A phenylalanine set in a loop marks the binding site on this target, a universal stress protein from Enterococcaceae. The site continues along a helix to a neighbouring strand, and the binder was a 91-residue minibinder. All structures and binding effects described here were computed, and none was measured.

Target sequence: MLEAQEYRSILVGTDGSEQAQQAFEKAVSVAKRNNAEIVVAHIIENKLYGGTMAFSTFSPDVVQEETNQAKELLESYKKIAKDLGYDRVKVTLEFGSPKVMMATELPEKYNTDLIMVGQSGLNAVERLVMGSVSDHIIRTAPCDVLVVRPE

Starting binder sequence: MKPKSINDLFFEVAKAKDPESVIEKAERIIKMLKEYGLVSLKYIKKLQELLKELKKKKDDKKAMERIKKAMFEVYQDYIKRQFEEEQEEKQ

The starting binder engaged the target mainly through helix 4, which ran from the target's Phe58 to its Glu75, while helix 1 touched the target's Pro60. Each candidate carried substitutions in the binder and was compared with the parent, the best design up to that point.

The first candidate combined Glu65Ala and Gln76Glu in helix 4. Glu65 had grazed the target's Gly51, while Gln76 had hydrogen-bonded to its Asn46 and rested on Phe95. With both applied, predicted binding was maintained, and the parent was kept. Ala65 met the target's Phe55 and binder Ala14 reached Phe58, perhaps offsetting the hydrogen bond that Glu76 lost.

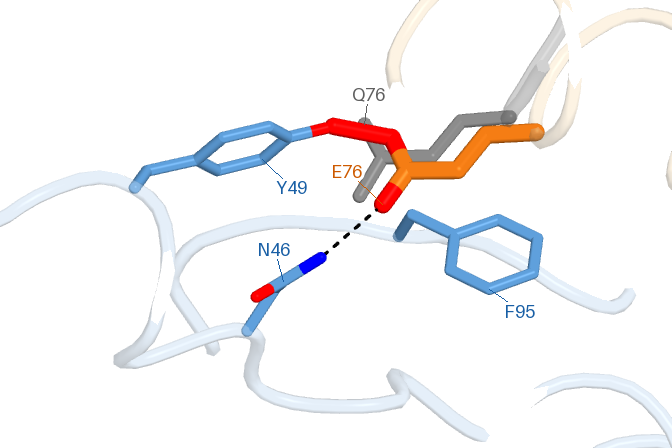
Gln76Glu near target Asn46, Tyr49 and Phe95, with the old side chain gray, the new one orange and target residues blue. In every panel, a dashed line is a polar contact in that particular model; the text counts only contacts that most of the models share.

Tyr75Arg and Phe83Tyr came next, also in helix 4. Tyr75 had touched the target's Val63, and Phe83 its Lys71, Leu74 and strand residues Val91 to Leu93. The pair was predicted to impair binding and was dropped. Arg75 still touched Val63, while Tyr83 traded the target's Thr92 for a hydrogen bond to Glu75. Either could have brought too much polarity to a greasy surface.

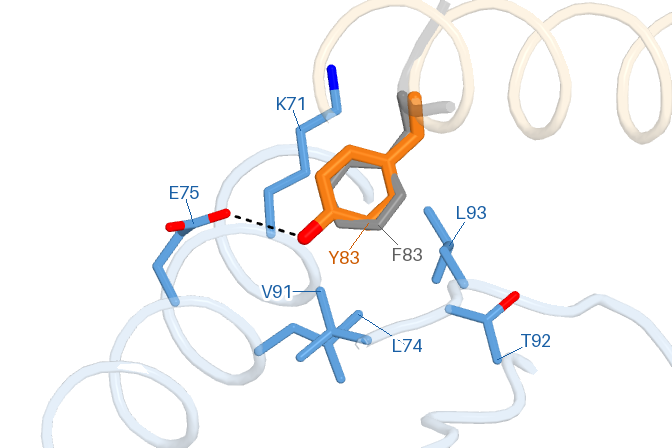
Phe83Tyr among target Lys71, Leu74, Glu75 and Val91 to Leu93.

Phe83Leu altered only the ring lying between the target's helix and strand. It appeared detrimental to modelled binding and was discarded. No reliable pose emerged, so the idea that leucine underfilled this patch remained tentative.

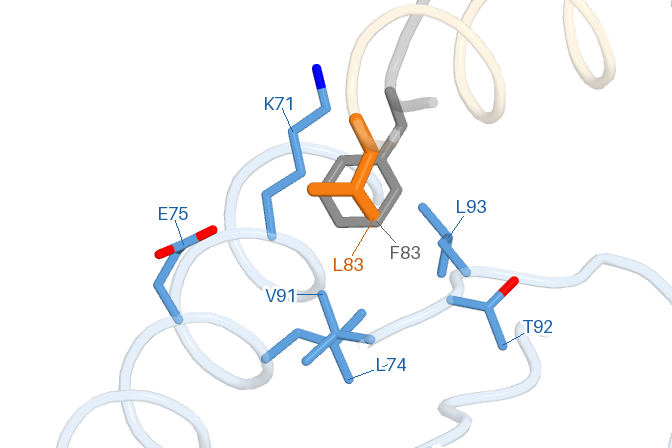
Phe83Leu beside target Lys71, Leu74, Val91 and Leu93.

Phe72His replaced a helix 4 ring that lay against the target's Phe55 and Phe58. With it applied, predicted binding was greatly enhanced, and this candidate became the parent. His72 contacted the target's Phe58 and Val63, and binder Phe10, Ala14 and Lys68 also closed on Phe58. The smaller, more polar ring may have let that residue settle between helices 1 and 4.

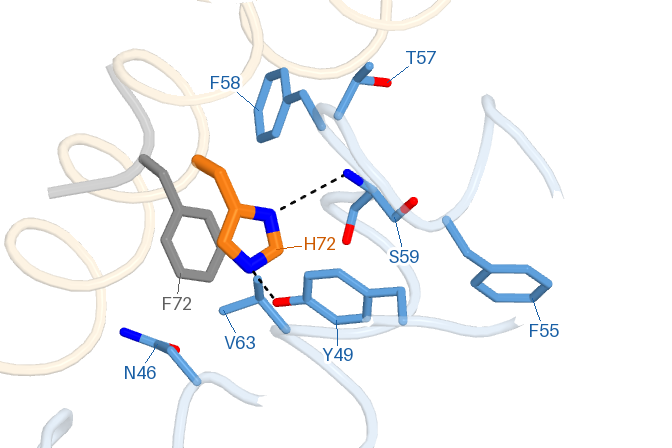
Phe72His near target Phe55, Phe58 and Val63.

Lys69Glu and Tyr75Met were then paired in helix 4. Lys69 had brushed the target's Thr57, while Tyr75 now covered its Phe58, Pro60, Val63 and Gln64, hydrogen-bonding to the last. The pair was expected to make no difference to binding and was not retained. Glu69 touched the target's Met53. Met75 covered the same surface without the hydrogen bond, suggesting that nonpolar contact mattered more there.

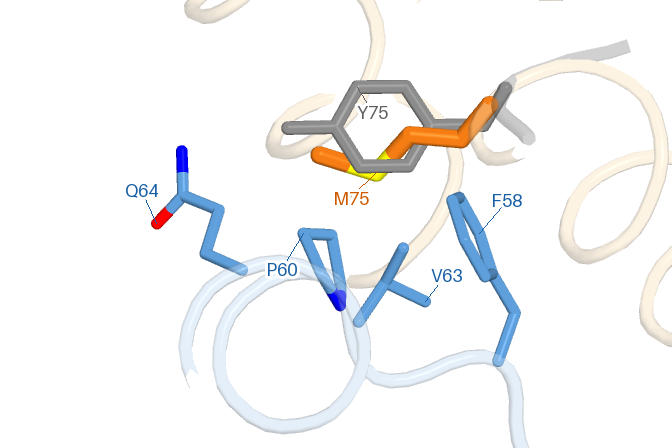
Tyr75Met against target Phe58, Pro60, Val63 and Gln64.

His72Gln exchanged the histidine lying on the target's Phe58 and Val63. It appeared inconsequential for predicted binding, so histidine stayed. Gln72 kept Phe58, lost Val63 and hydrogen-bonded to the backbone of the target's Ser59, implying that a modest polar side chain sufficed without a ring.

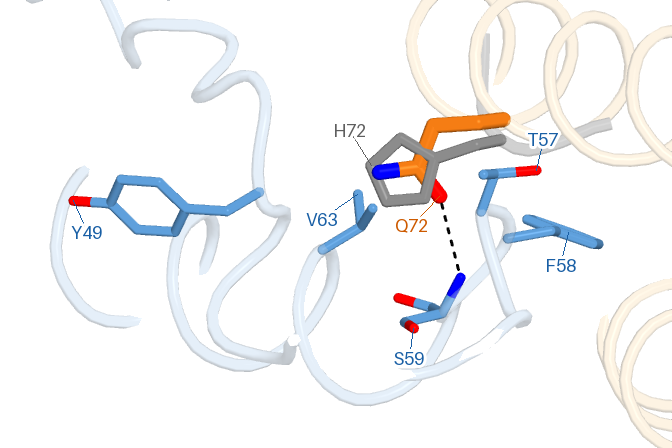
His72Gln near target Phe58, Ser59 and Val63.

Lys68Arg changed a helix 4 residue resting on the target's Thr57 and Phe58. With arginine in place, computed binding was maintained, and the parent stood. Arg68 touched only Thr57, so this position seemed a minor part of the enclosure around Phe58.

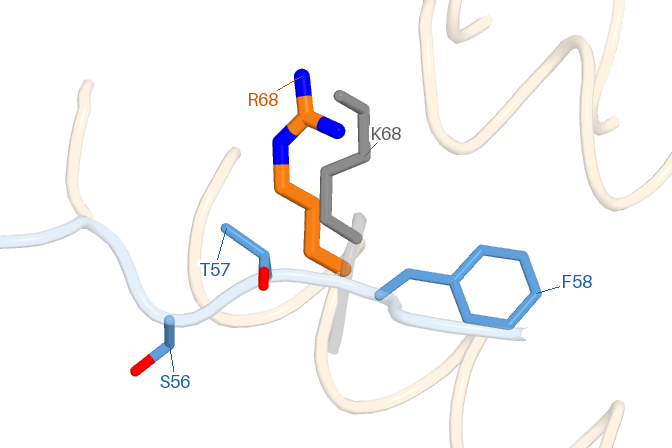
Lys68Arg beside target Ser56, Thr57 and Phe58.

Gln76Asn shortened the side chain that hydrogen-bonded to the target's Asn46 and touched its Val63 and Phe95. This was predicted to impair binding and was set aside. Asn76 kept only Phe95, and binder Gln87 lost its hydrogen bond to the target's Glu75. Since the earlier pair containing glutamate had also lost the Asn46 bond without evident cost, reach may have mattered more than that bond.

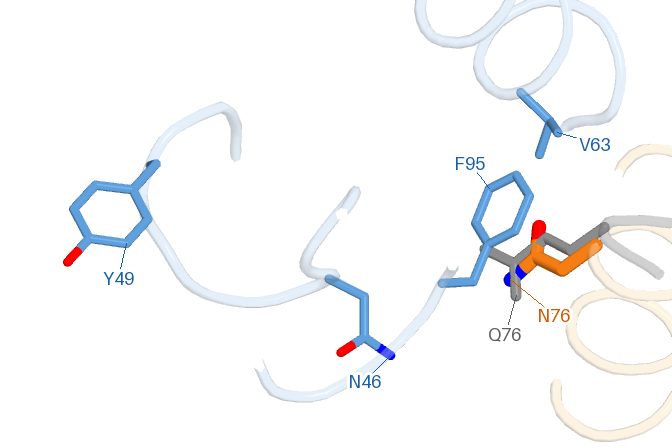
Gln76Asn near target Asn46, Val63 and Phe95.

Gly37Lys lay in a binder loop with no persistent target contact. It appeared inconsequential for modelled binding and was not adopted. The lysine likewise stayed clear of the interface.

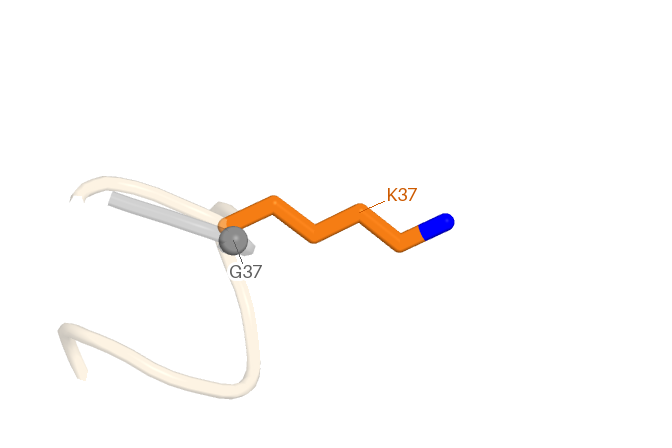
Gly37Lys, with no target residue close enough to draw.

Ala14Leu enlarged a helix 1 residue tucked against the target's Phe58 and Pro60. With it applied, predicted binding was much reduced, and alanine was kept. Leu14 merely grazed the target's Phe55, binder Phe10 left Phe58, and binder Phe11 shifted from Asp61 and Gln64 toward Val63. The added bulk likely pushed the loop out of its seat.

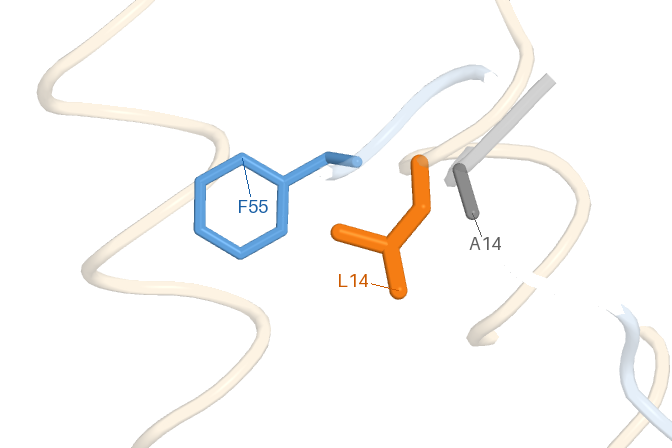
Ala14Leu near target Phe55, with the old binder laid onto the new pose.

Gln91Asp changed the binder's C-terminal residue, which only skimmed the target's Lys90. It was expected to make no difference to binding and was left out. Asp91 found no lasting partner despite the opposite charge, perhaps because the chain end was mobile.

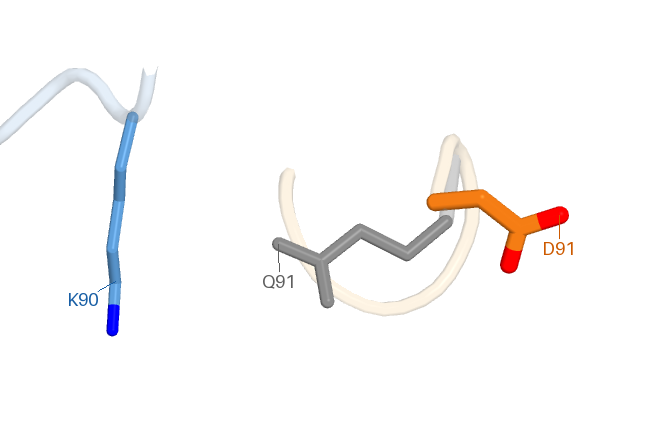
Gln91Asp near target Lys90.

Tyr75Arg was then tested alone, replacing the ring spread over the target's Phe58, Pro60, Val63 and Gln64. It appeared strongly detrimental to predicted binding and was discarded. Arg75 hydrogen-bonded to the Phe58 backbone but gave up Pro60 and Gln64, and the contacts of helix 1 rearranged. Unlike neutral methionine, a charged group seemed ill suited to this largely nonpolar surface.

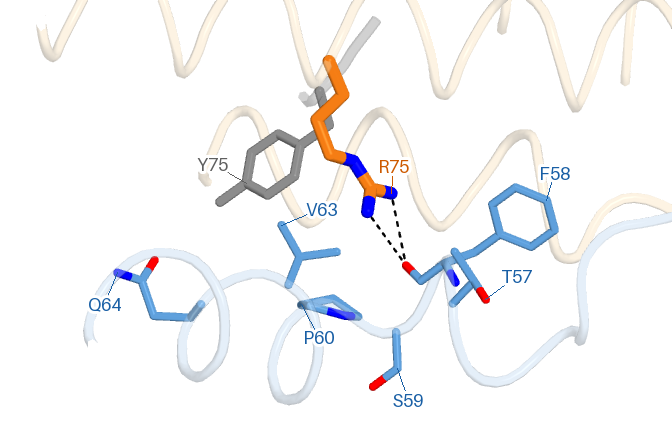
Tyr75Arg near target Phe58, Pro60, Val63 and Gln64.

His72Tyr was combined with Lys90Met near the end of helix 4. His72 had contacted the target's Phe58 and Val63, and binder Lys90 had formed a salt bridge with its Glu75. With both applied, computed binding was much reduced, and neither was kept. Tyr72 added the target's Tyr49, whereas Met90 only brushed Glu75 and Lys78. The return of a large ring, the lost salt bridge or both could have been responsible.

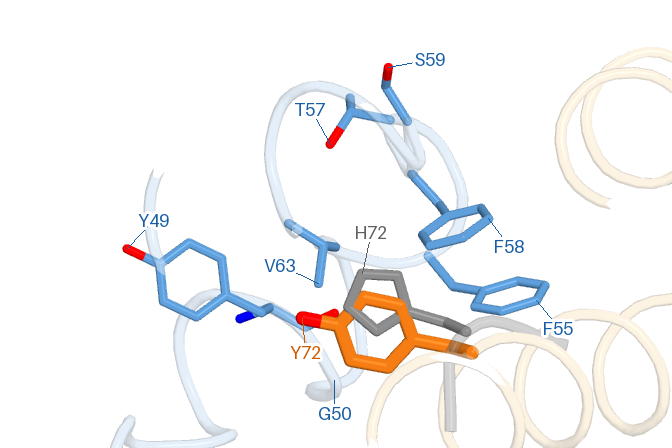
His72Tyr near target Tyr49, Phe58 and Val63.

Met71Leu and Ile79Leu altered helix 4 residues that touched the target's Phe58 and Thr67, respectively. Together they were predicted to improve binding, and this candidate became the parent. Leu71 stayed on Phe58, which binder Val13 now also reached, and Leu79 spread across the target's Val63, Gln64 and Thr67. Closer nonpolar fit was a plausible cause, though neither substitution was tested alone.

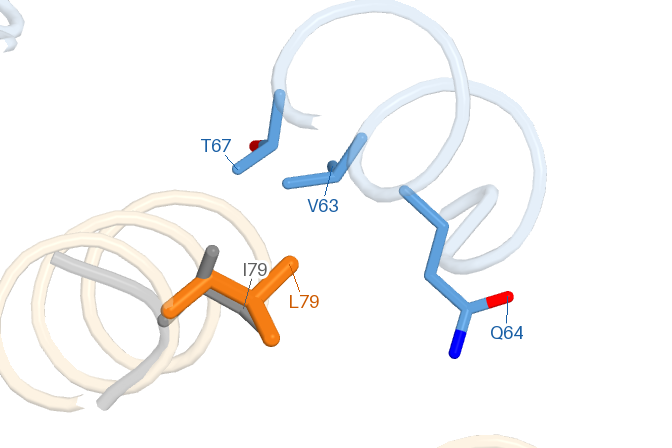
Ile79Leu against target Val63, Gln64 and Thr67.

Phe11Lys in helix 1 was paired with Glu86His in helix 4. Phe11 had covered the target's Pro60, Asp61 and Gln64, and Glu86 had formed a salt bridge with its Lys71. The pair appeared detrimental to modelled binding and was dropped. Lys11 kept Pro60 and paired with Asp61, but His86 made no stable contact and binder Tyr75 lost Gln64. The new salt bridge seemingly could not repay the combined losses.

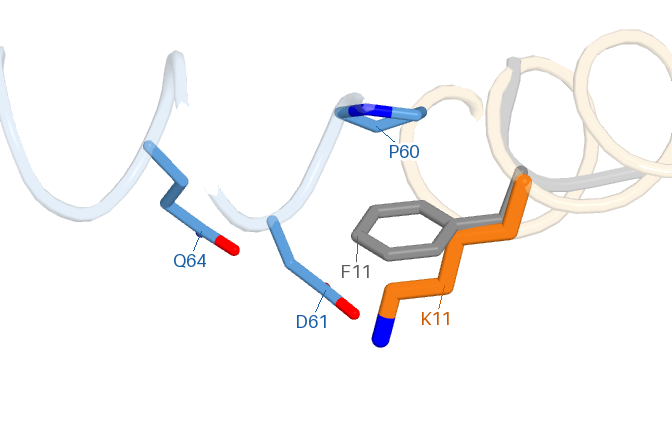
Phe11Lys beside target Pro60, Asp61 and Gln64.

Phe11Asp and Lys80Glu replaced the same helix 1 ring and a helix 4 lysine that paired with the target's Glu94 and rested on Phe95. With both applied, predicted binding was much reduced, and the parent was retained. Asp11 sat near the target's Asp61 and Glu80 near its Glu94. Repulsion at either site, along with lost packing, likely outweighed a new hydrogen bond from Glu80 to the Phe95 backbone.

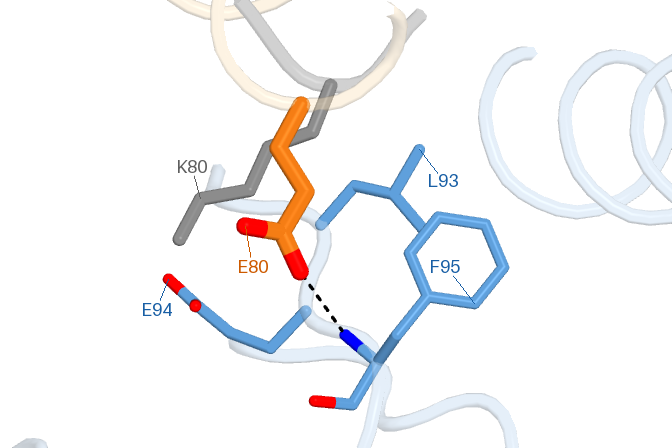
Lys80Glu beside target Leu93, Glu94 and Phe95.

Gln76Phe put a ring in place of the amide that contacted the target's Asn46, Val63 and Phe95. It was predicted to impair binding severely and was not adopted. Phe76 kept Val63 and Phe95 and added the target's Ile44, but the Asn46 hydrogen bond disappeared, as did a salt bridge from binder Glu84 to the target's Lys109. The ring may have been too bulky for a space suited to a slender polar chain.

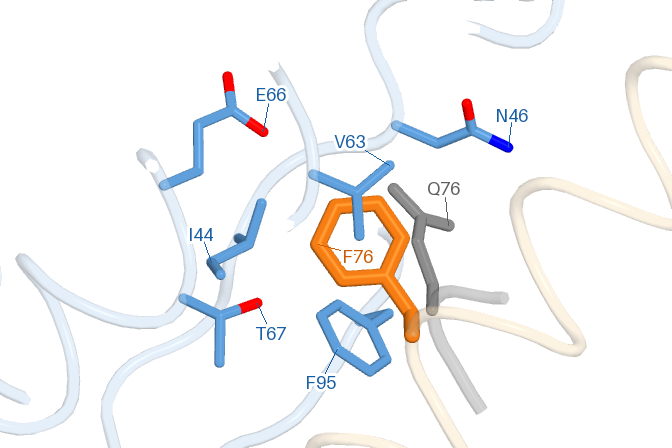
Gln76Phe among target Ile44, Asn46, Val63 and Phe95.

The best design overall carried Met71Leu, Phe72His and Ile79Leu. It was predicted to bind far better than the starting binder, and its interface was modelled with confidence.

Final binder sequence: MKPKSINDLFFEVAKAKDPESVIEKAERIIKMLKEYGLVSLKYIKKLQELLKELKKKKDDKKAMERIKKALHEVYQDYLKRQFEEEQEEKQ

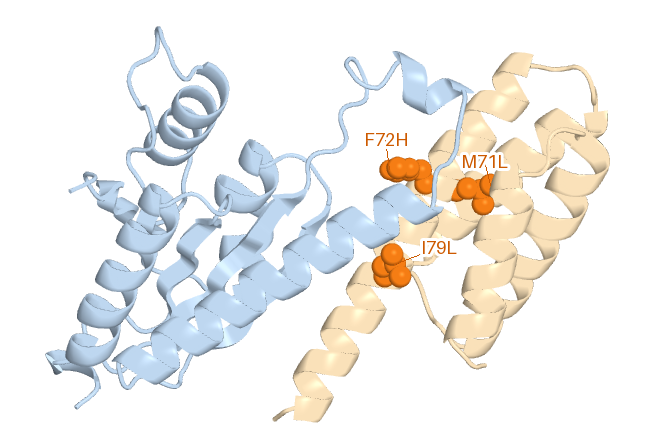
The final complex, with the target pale blue, the binder pale orange and the side chains that differ from the start as orange spheres.

Overall, the predictions favored enclosing the target's Phe58 between helices 1 and 4, using binder Phe10, Val13, Leu71, a small Ala14 and a modest polar residue, histidine or glutamine, at position 72. Along the target's helix, they favored uncharged packing from binder Phe11, Leu79 and tyrosine or methionine at 75. Toward the strand, the preferred binder residues were a side chain of glutamine's length at 76 and phenylalanine at 83. The best design also matched binder Lys80, Glu86 and Lys90 to the target's Glu94, Lys71 and Glu75, although these pairings were only ever disturbed alongside other substitutions. The predictions argued against bulk at binder position 14, large rings at 72 or 76, shortening at 76, arginine at 75, leucine at 83 and, less certainly, acidic residues facing the target's Asp61 or Glu94.